# Fitting a two-helix minibinder to RuvC

An arginine stands out on one helix of the target, a positive charge amid a largely nonpolar stretch of leucines, isoleucines and alanines. The target is the crossover junction endodeoxyribonuclease RuvC from Brachyspira, and the binder is a 78-residue miniprotein. All structures and binding effects described here are computed, not measured in a laboratory.

Target sequence: MITLGIDPGFARCGYAFIESKNSIYRIVESGLIETFKETEYNQRLKKIYDDLNNLIKKIKPDNAAIEELFFSKNSKTALKVAEARGIIILALTVNNINFKEYKPKEVKSQITGNGNANKNAVIKMINLFTNSKIIQDDTADAVAIALAHASRNRIFK

Starting binder: EEEELEEEEEELLEFFEERLEGIFRAIEEIVAEHGYDPKNEEAVEEAKRVVRREFKPILEVALEAIEEEEEEEEEEEQ

In silico complex, binder last:
């Protein structure tokens, strides 16, 4: 089973694909979809769609997880992220991929048992579960989201 | 005082409407580049629904911030 995790963003959108097999987790691929202000706004949205759509068609994830939009004082930034989320959901829906939305505290809680865990604690647990040596970077949040969803689906209930 | 607040709120609402129309057109254009497919119509409508759902609370927070900033400025000037 392959789970796609997405940390939505307009200029920098993190993604990670995690394979789970018999409660063993492996990072298949992780990275960033980047867009730049020199590019026209709608072309930046198209790049997010095209890059994600190409990744989905290549890897064929079984499901996905997306972090929920965090509402902040900066409405212009929040709007751009909401628009990027719309494009991401378009790509998922066109490809018939079911997804769940996660709050940041839900991700932290699923991975560490503590919804208030710091980044270092989350990274340590990711490395333990996936036998990896990742460091805190822009992809780490997407890996966390994917792992949280992949490990949640493997728990009996 | 109230006229300035209402004008600021109207400008913010117009900005949100322009952004919403823009992202809806972008969604439609992206799908149109791949040719007509009835299942893609459902994907377009789902994406639009999500964006509209998320724009509303962002607007509400932004409106509240305008009102709070004006109240704080008046208290500090006294």
């Amino acid at each position: 089973m392959i789970t796609l995790g997405i940390d939505p963003g307009f200029a920098r959108c993190g993604y990670a694909f995690i394979e789970s097999k018999n409660s063993i987790y492996r990072i298949v691929e992780s990275g960033l979809i980047e867009t730049f202000k020199e590019t026209e706004y709608n072309q930046r949205l198209k790049k997010i769609y095209d890059d994600l759509n190409n990744l989905i068609k290549k890897i064929k994830p079984d499901n996905a997880a997306i972090e929920e939009l965090f509402f902040s004082k900066n409405s212009k930034t929040a709007l751009k992220v909401a628009e990027a989320r719309g494009i991401i959901i378009l790509a998922l829906t066109v490809n018939n991929i079911n997804f769940k939305e996660y709050k940041p505290k839900e991700v932290k809680s699923q991975i560490t048992g503590n919804g208030n865990a710091n980044k270092n604690a989350v990274i340590k647990m990711i490395n333990l579960f996936t036998n990896s040596k990742i460091i805190q970077d822009d992809t780490a949040d997407a890996v966390a989201i994917a792992l949280a969803h992949a490990s949640r689906n493997r728990i009996f209930k | 005082e109230e006229e300035e607040l209402e004008e600021e709120e109207e400008e913010l609402l117009e900005f949100f409407e322009e952004r919403l129309e823009g992202i809806f057109r972008a969604i439609e254009e992206i799908v149109a580049e791949h040719g007509y497919d009835p299942k893609n119509e459902e994907a377009v409508e789902e994406a639009k629904r999500v964006v509209r759902r998320e724009f509303k609370p962002i607007l509400e927070v932004a409106l509240e911030a305008i009102e709070e900033e004006e109240e704080e400025e008046e208290e500090e000037e006294q």

The binder's first helix runs past the target's Tyr41, Lys46 and Tyr49, while its second passes that arginine, Arg85, and reaches a loop bearing Phe71. Each trial makes substitutions in the incumbent, the best design so far.

## V51L+E54Q+V61I

Does V51L+E54Q+V61I help, hurt or do neither? It is predicted to hurt.

On the second helix, Leu51 settles against the target's Gly86 and Ile61 reaches its Phe71. Gln54, however, offers only a hydrogen bond to target Arg85 where Glu54 made a salt bridge, and the binder's Arg53 loses its bridge to target Glu101. Those charge pairs may be worth more than the added packing. The starting design stays.

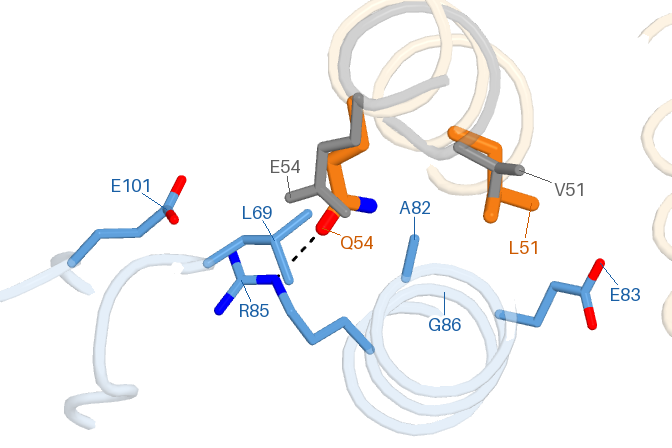
E54Q and V51L near target Gly86, Arg85 and Glu101, with old side chains gray, new ones orange and target residues blue. The close-ups each come from a single predicted structure, whose polar contacts are dashed; the description keeps to bonds found in a majority of the models.

## A43S+V51L+E54Q

What is the expected outcome of A43S+V51L+E54Q? Probably much weaker binding.

The binder's Ala43 normally rests on the target's Thr93 and Val94. With a polar serine there and Glu54 again neutralized, no reliable complex emerges, so contacts cannot explain the size of the drop.

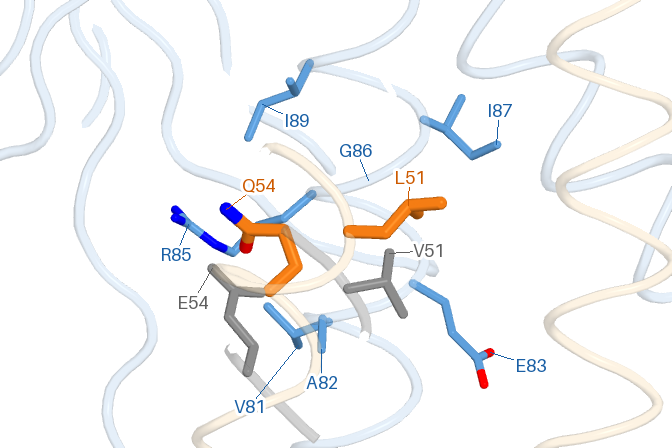
E54Q and V51L laid onto the earlier pose, near target Ala82, Arg85 and Gly86.

## F15Y+R19K+A43L

Does F15Y+R19K+A43L gain or lose affinity? It is predicted to lose a great deal.

In the incumbent, Phe15 lies against target Lys76 and Leu79, while Arg19 bonds to target Tyr41 and Glu83. Lysine may be unable to serve both partners, and leucine may crowd position 43, but the variant's placement is too uncertain to tell.

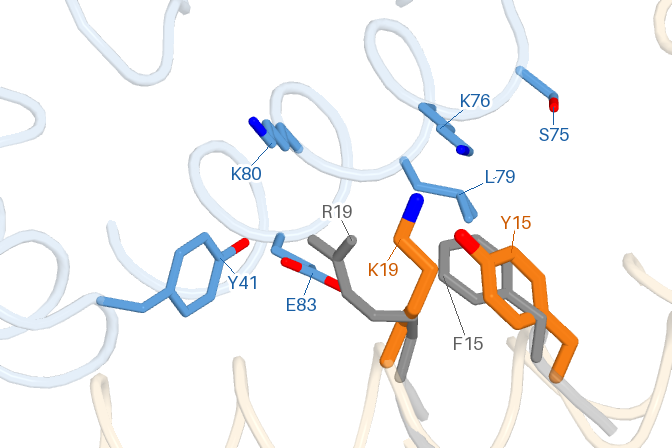
R19K and F15Y laid onto the earlier pose, near target Tyr41, Leu79 and Glu83.

## F16M+I58W

Is F16M+I58W helpful, harmful or neutral? Harmful, the prediction says.

Phe16 touched the target's Ser75 and Leu79, whereas Met16 finds no stable partner. Trp58 keeps target Phe71 and Leu79 and adds Lys76, but gives up Leu69, Ser75 and Ala78. The binder's Phe15 also leaves Leu79. The large ring plausibly fits this nook less well than isoleucine.

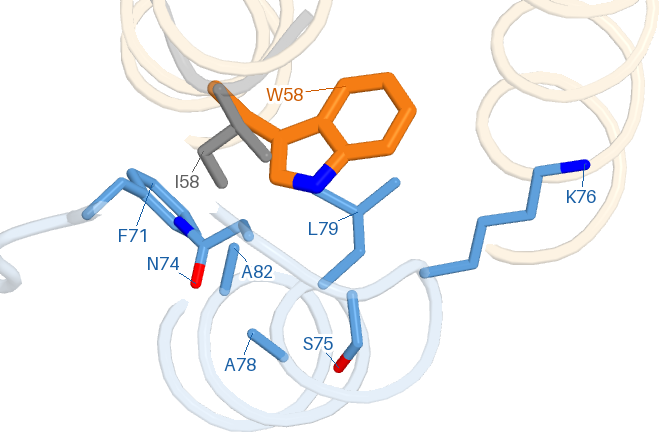
I58W among target Phe71, Lys76, Ala78 and Leu79.

## E33M+K39Y+F55Q

What should E33M+K39Y+F55Q do to binding? Probably leave it unchanged.

Met33 still leans on the target's Lys46, without the salt bridge, and Tyr39 holds no lasting contact where lysine grazed target Asn96. Gln55 retains target Leu79 but drops Ala82 and Glu83. The contacts do not explain why these losses cost so little. The incumbent stays.

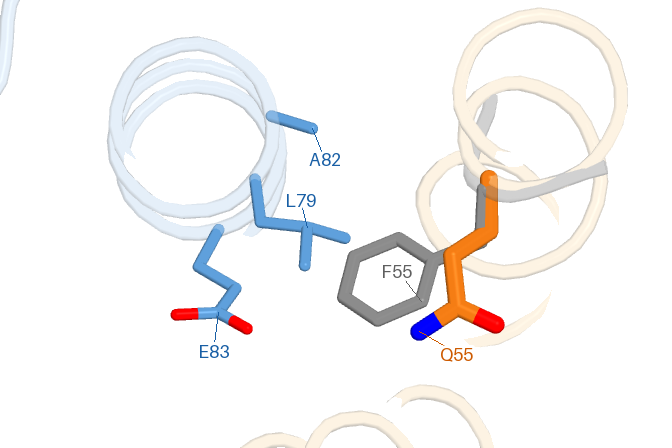
F55Q beside target Leu79, Ala82 and Glu83.

## K39L+V50A

Does K39L+V50A raise or lower affinity? Neither; predicted affinity holds.

Leu39 only brushes the target's Thr93, Val94 and Asn96, and the smaller Ala50 loosens valine's contact with target Ile89. Both positions seem forgiving, though neither substitution is kept.

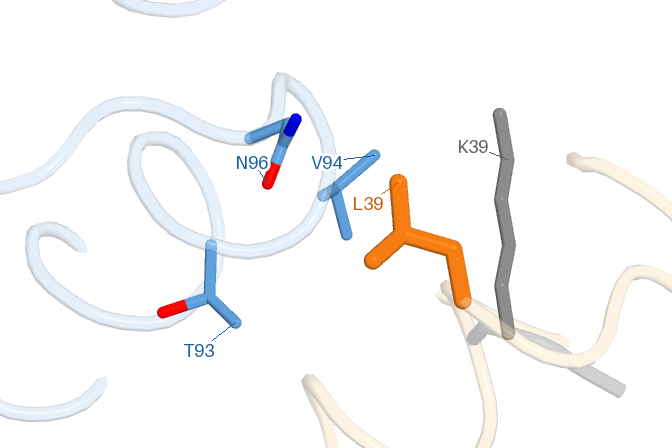
K39L near target Thr93, Val94 and Asn96.

## V50I+E54W

Does V50I+E54W help, hurt or do neither? It is predicted to hurt badly.

Isoleucine adds bulk where Val50 met target Ile89, and tryptophan puts a large neutral ring in place of the partner of target Arg85. Crowding and lost charge are both plausible causes, but there is no trustworthy complex to inspect.

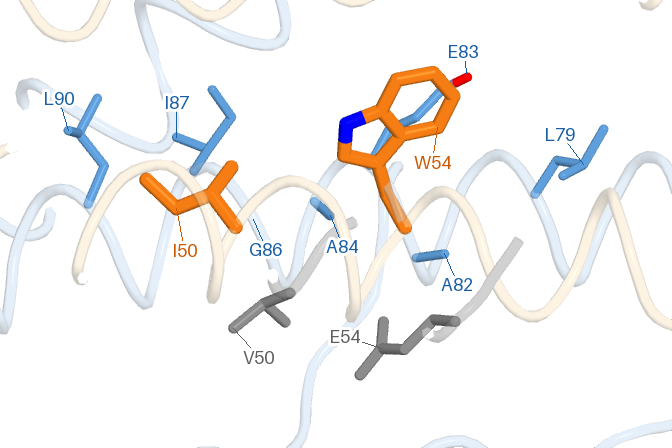
E54W and V50I laid onto the earlier pose, near target Ala82, Gly86 and Leu90.

## E46L+R53L

What is the expected outcome of E46L+R53L? Probably greatly diminished binding.

Glu46 only skimmed the target's Ile89 and Thr93, whereas Arg53 paired with its Glu101. Leucine cannot make that salt bridge, and losing both charges might also unsettle the binder's helix. The variant cannot be placed with confidence, so these remain guesses.

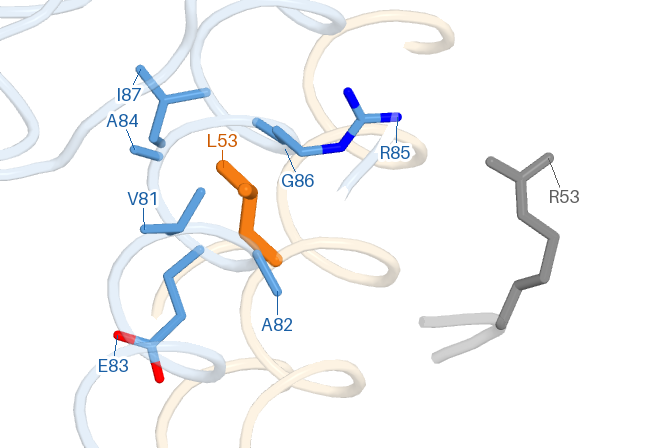
R53L laid onto the earlier pose, near target Ala82, Arg85 and Gly86.

## A26L+P57K

Does A26L+P57K gain or lose affinity? It gains predicted affinity and becomes the incumbent.

On the first helix, Ala26 scarcely reached the target's Asn42 and Leu45, and the longer leucine packs against both. On the second, Lys57 keeps proline's contact with target Phe71, which the binder's Glu54 now touches too. Filling a gap could help, as could removing a proline from a helix, and the two effects cannot be separated here.

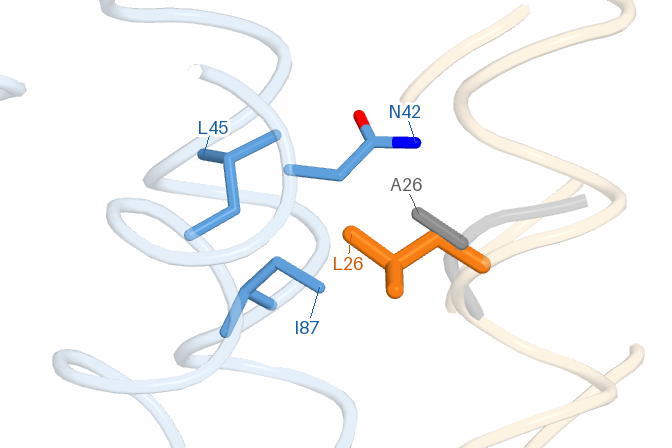
A26L beside target Asn42, Leu45 and Ile87.

## E46Q+R53K+E54R

Is E46Q+R53K+E54R helpful, harmful or neutral? It is modelled as harmful.

Gln46 gains a hydrogen bond to the target's Thr93, but Lys53 fails to hold target Glu101, and Arg54 sets a positive charge beside target Arg85. Farther along, the binder's Val61 and Glu68 both release target Lys73. Trading attraction for repulsion probably contributes to the loss.

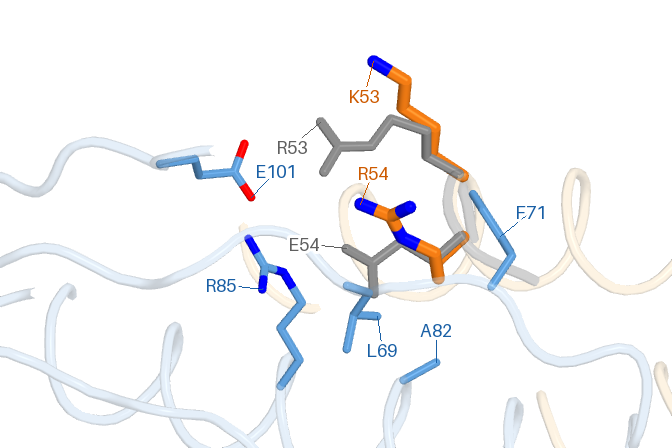
E54R and R53K near target Phe71, Arg85 and Glu101.

## R19F+E54M+E68D

What should R19F+E54M+E68D do to binding? Probably weaken it sharply.

Phe19 lies against the target's Leu79 and Glu83 but cannot reproduce arginine's polar bonds. Met54 touches target Arg85 without pairing with its charge, and the binder's Arg53 loses target Glu101. Asp68 preserves the bridge to target Lys73, which points suspicion at the other two: nonpolar contact seems a poor replacement for their salt bridges.

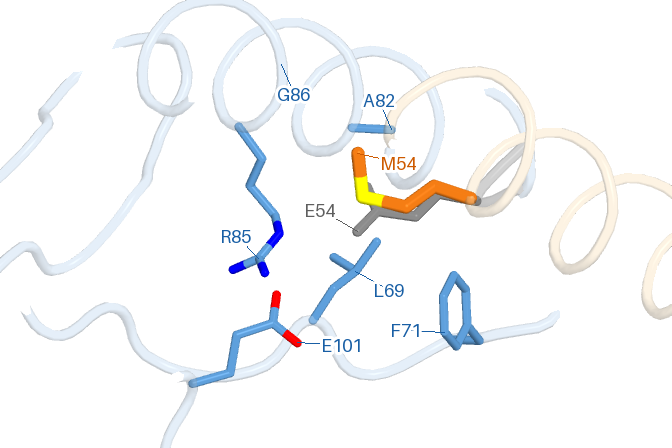
E54M among target Leu69, Ala82 and Arg85.

## G22N+I27L+V61I

Does G22N+I27L+V61I raise or lower affinity? It raises predicted affinity, and all three substitutions carry forward.

Gly22 had no regular partner, while Asn22 hydrogen-bonds to the target's Asn42. Leu27 keeps target Leu90 and adds Ile87, and Ile61 spans target Phe71 as well as Lys73. Each extends the interface while leaving the salt bridges intact. V61I also appeared in a losing variant, so it is no guarantee by itself.

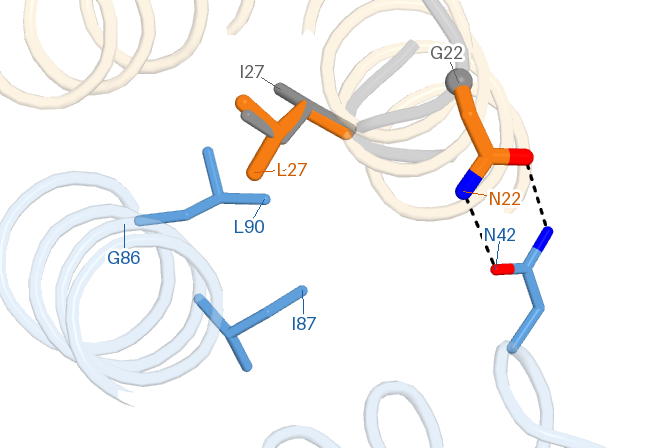
I27L and G22N near target Asn42, Ile87 and Leu90.

## I30L+A43S+E54R

Does I30L+A43S+E54R help, hurt or do neither? It is predicted to hurt severely.

Ile30 sat against the target's Tyr49 and Leu90, where a differently branched leucine might fit poorly. Serine again replaces Ala43, and Arg54 would again face target Arg85. That repulsion is a natural suspect, though no dependable complex is available to confirm it.

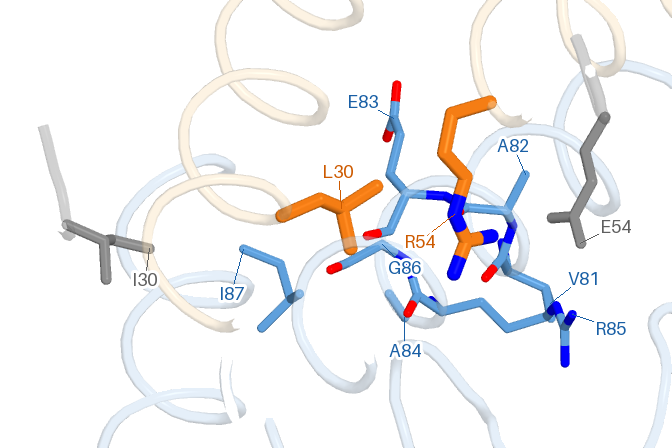
E54R and I30L laid onto the earlier pose, near target Ala82, Arg85 and Ile87.

## K39H+A43S+A65V

What is the expected outcome of K39H+A43S+A65V? Probably unchanged binding.

Lys39 rested on the target's Asn96, while His39 hydrogen-bonds to it and to the backbone of target Thr93 and Val94. Ser43 adds bonding to Thr93, and Val65 newly reaches target Lys73. Such polar bonds may simply replace bonds to water, yielding little. The incumbent stays.

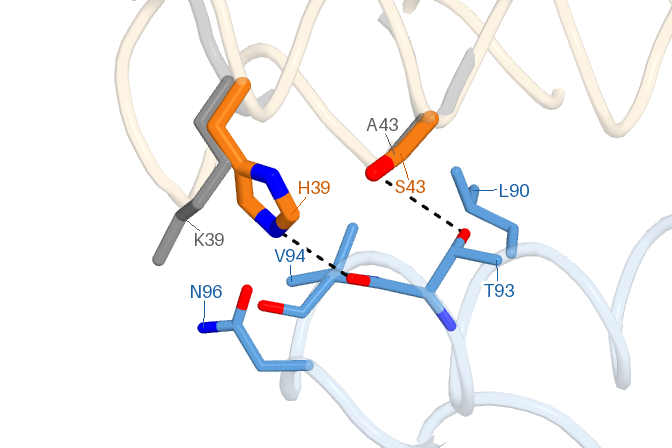
A43S and K39H near target Thr93, Val94 and Asn96.

## L26E+I58M

Does L26E+I58M gain or lose affinity? It is predicted to lose affinity.

Glu26 keeps the target's Asn42 and Leu45 but loses Ile87, and it brings a charge to a partly oily patch. Met58 exchanges target Ser75 for Leu69, and the binder's Lys39 leaves target Asn96. Either the misplaced charge or methionine's greater flexibility could be responsible.

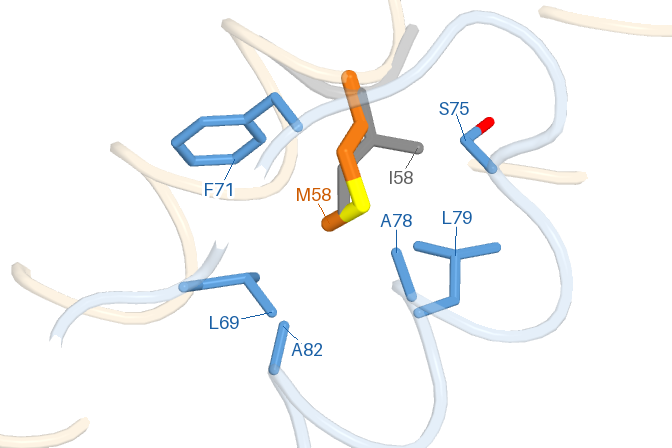
I58M among target Leu69, Phe71, Ala78 and Leu79.

## H34L+A43S

Is H34L+A43S helpful, harmful or neutral? Neutral, by prediction, so it is not adopted.

Leu34 stays on the target's Val94 but gives up histidine's hydrogen bond to target Tyr49. Ser43 keeps alanine's packing and bonds to target Thr93. Serine is again tolerated, suggesting that the earlier collapses involving A43S depended on its companions.

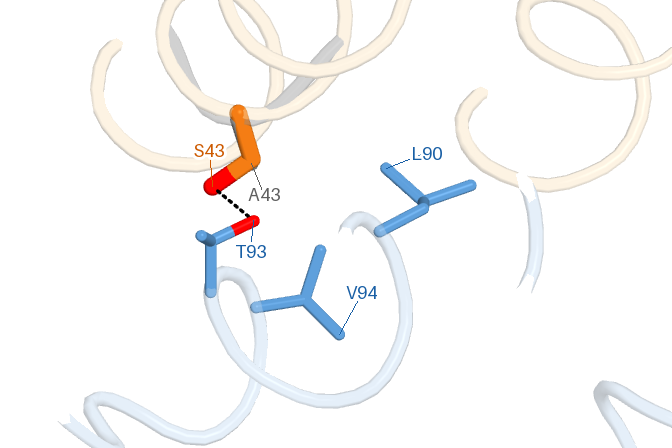
A43S near target Leu90, Thr93 and Val94.

## What this target wants

The best design overall is the starting binder with G22N+A26L+I27L+P57K+V61I. It has a confidently modelled interface and is predicted to bind better than the start.

Final binder: EEEELEEEEEELLEFFEERLENIFRLLEEIVAEHGYDPKNEEAVEEAKRVVRREFKKILEIALEAIEEEEEEEEEEEQ

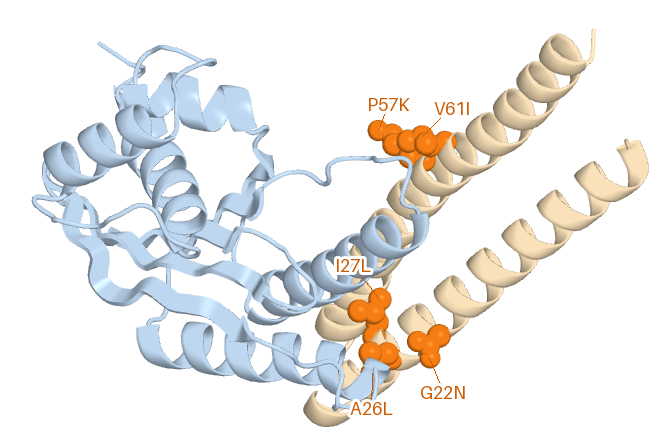
The final complex, with the target pale blue, the binder pale orange and side chains that differ from the start as orange spheres.

The predictions favor specific charge pairs within a nonpolar interface. The binder's Glu54 pairs with target Arg85, its Arg53 with target Glu101, and its Arg19 with target Glu83 and, through a hydrogen bond, Tyr41. Every variant that changed one of these three fared worse, although none changed it alone.

Around them, the predictions favor medium-sized aliphatic side chains. Binder Ile23, Leu26, Leu27 and Ile30 cover the target's Leu45, Ile87 and Leu90, while binder Ile58 and Ile61 meet its Phe71. Binder Phe15 and Phe16 cover target Leu79. Asparagine at binder position 22 suits target Asn42, and lysine in place of Pro57 belongs to an improving pair.

Binder positions 33, 34, 39 and 55 appear more permissive, and position 43 accepts alanine or serine. Extra hydrogen bonds around target Thr93 bring no evident gain. The predictions argue against a neutral or positive residue at binder position 54, and more tentatively against a charge at 26 or tryptophan or methionine at 58.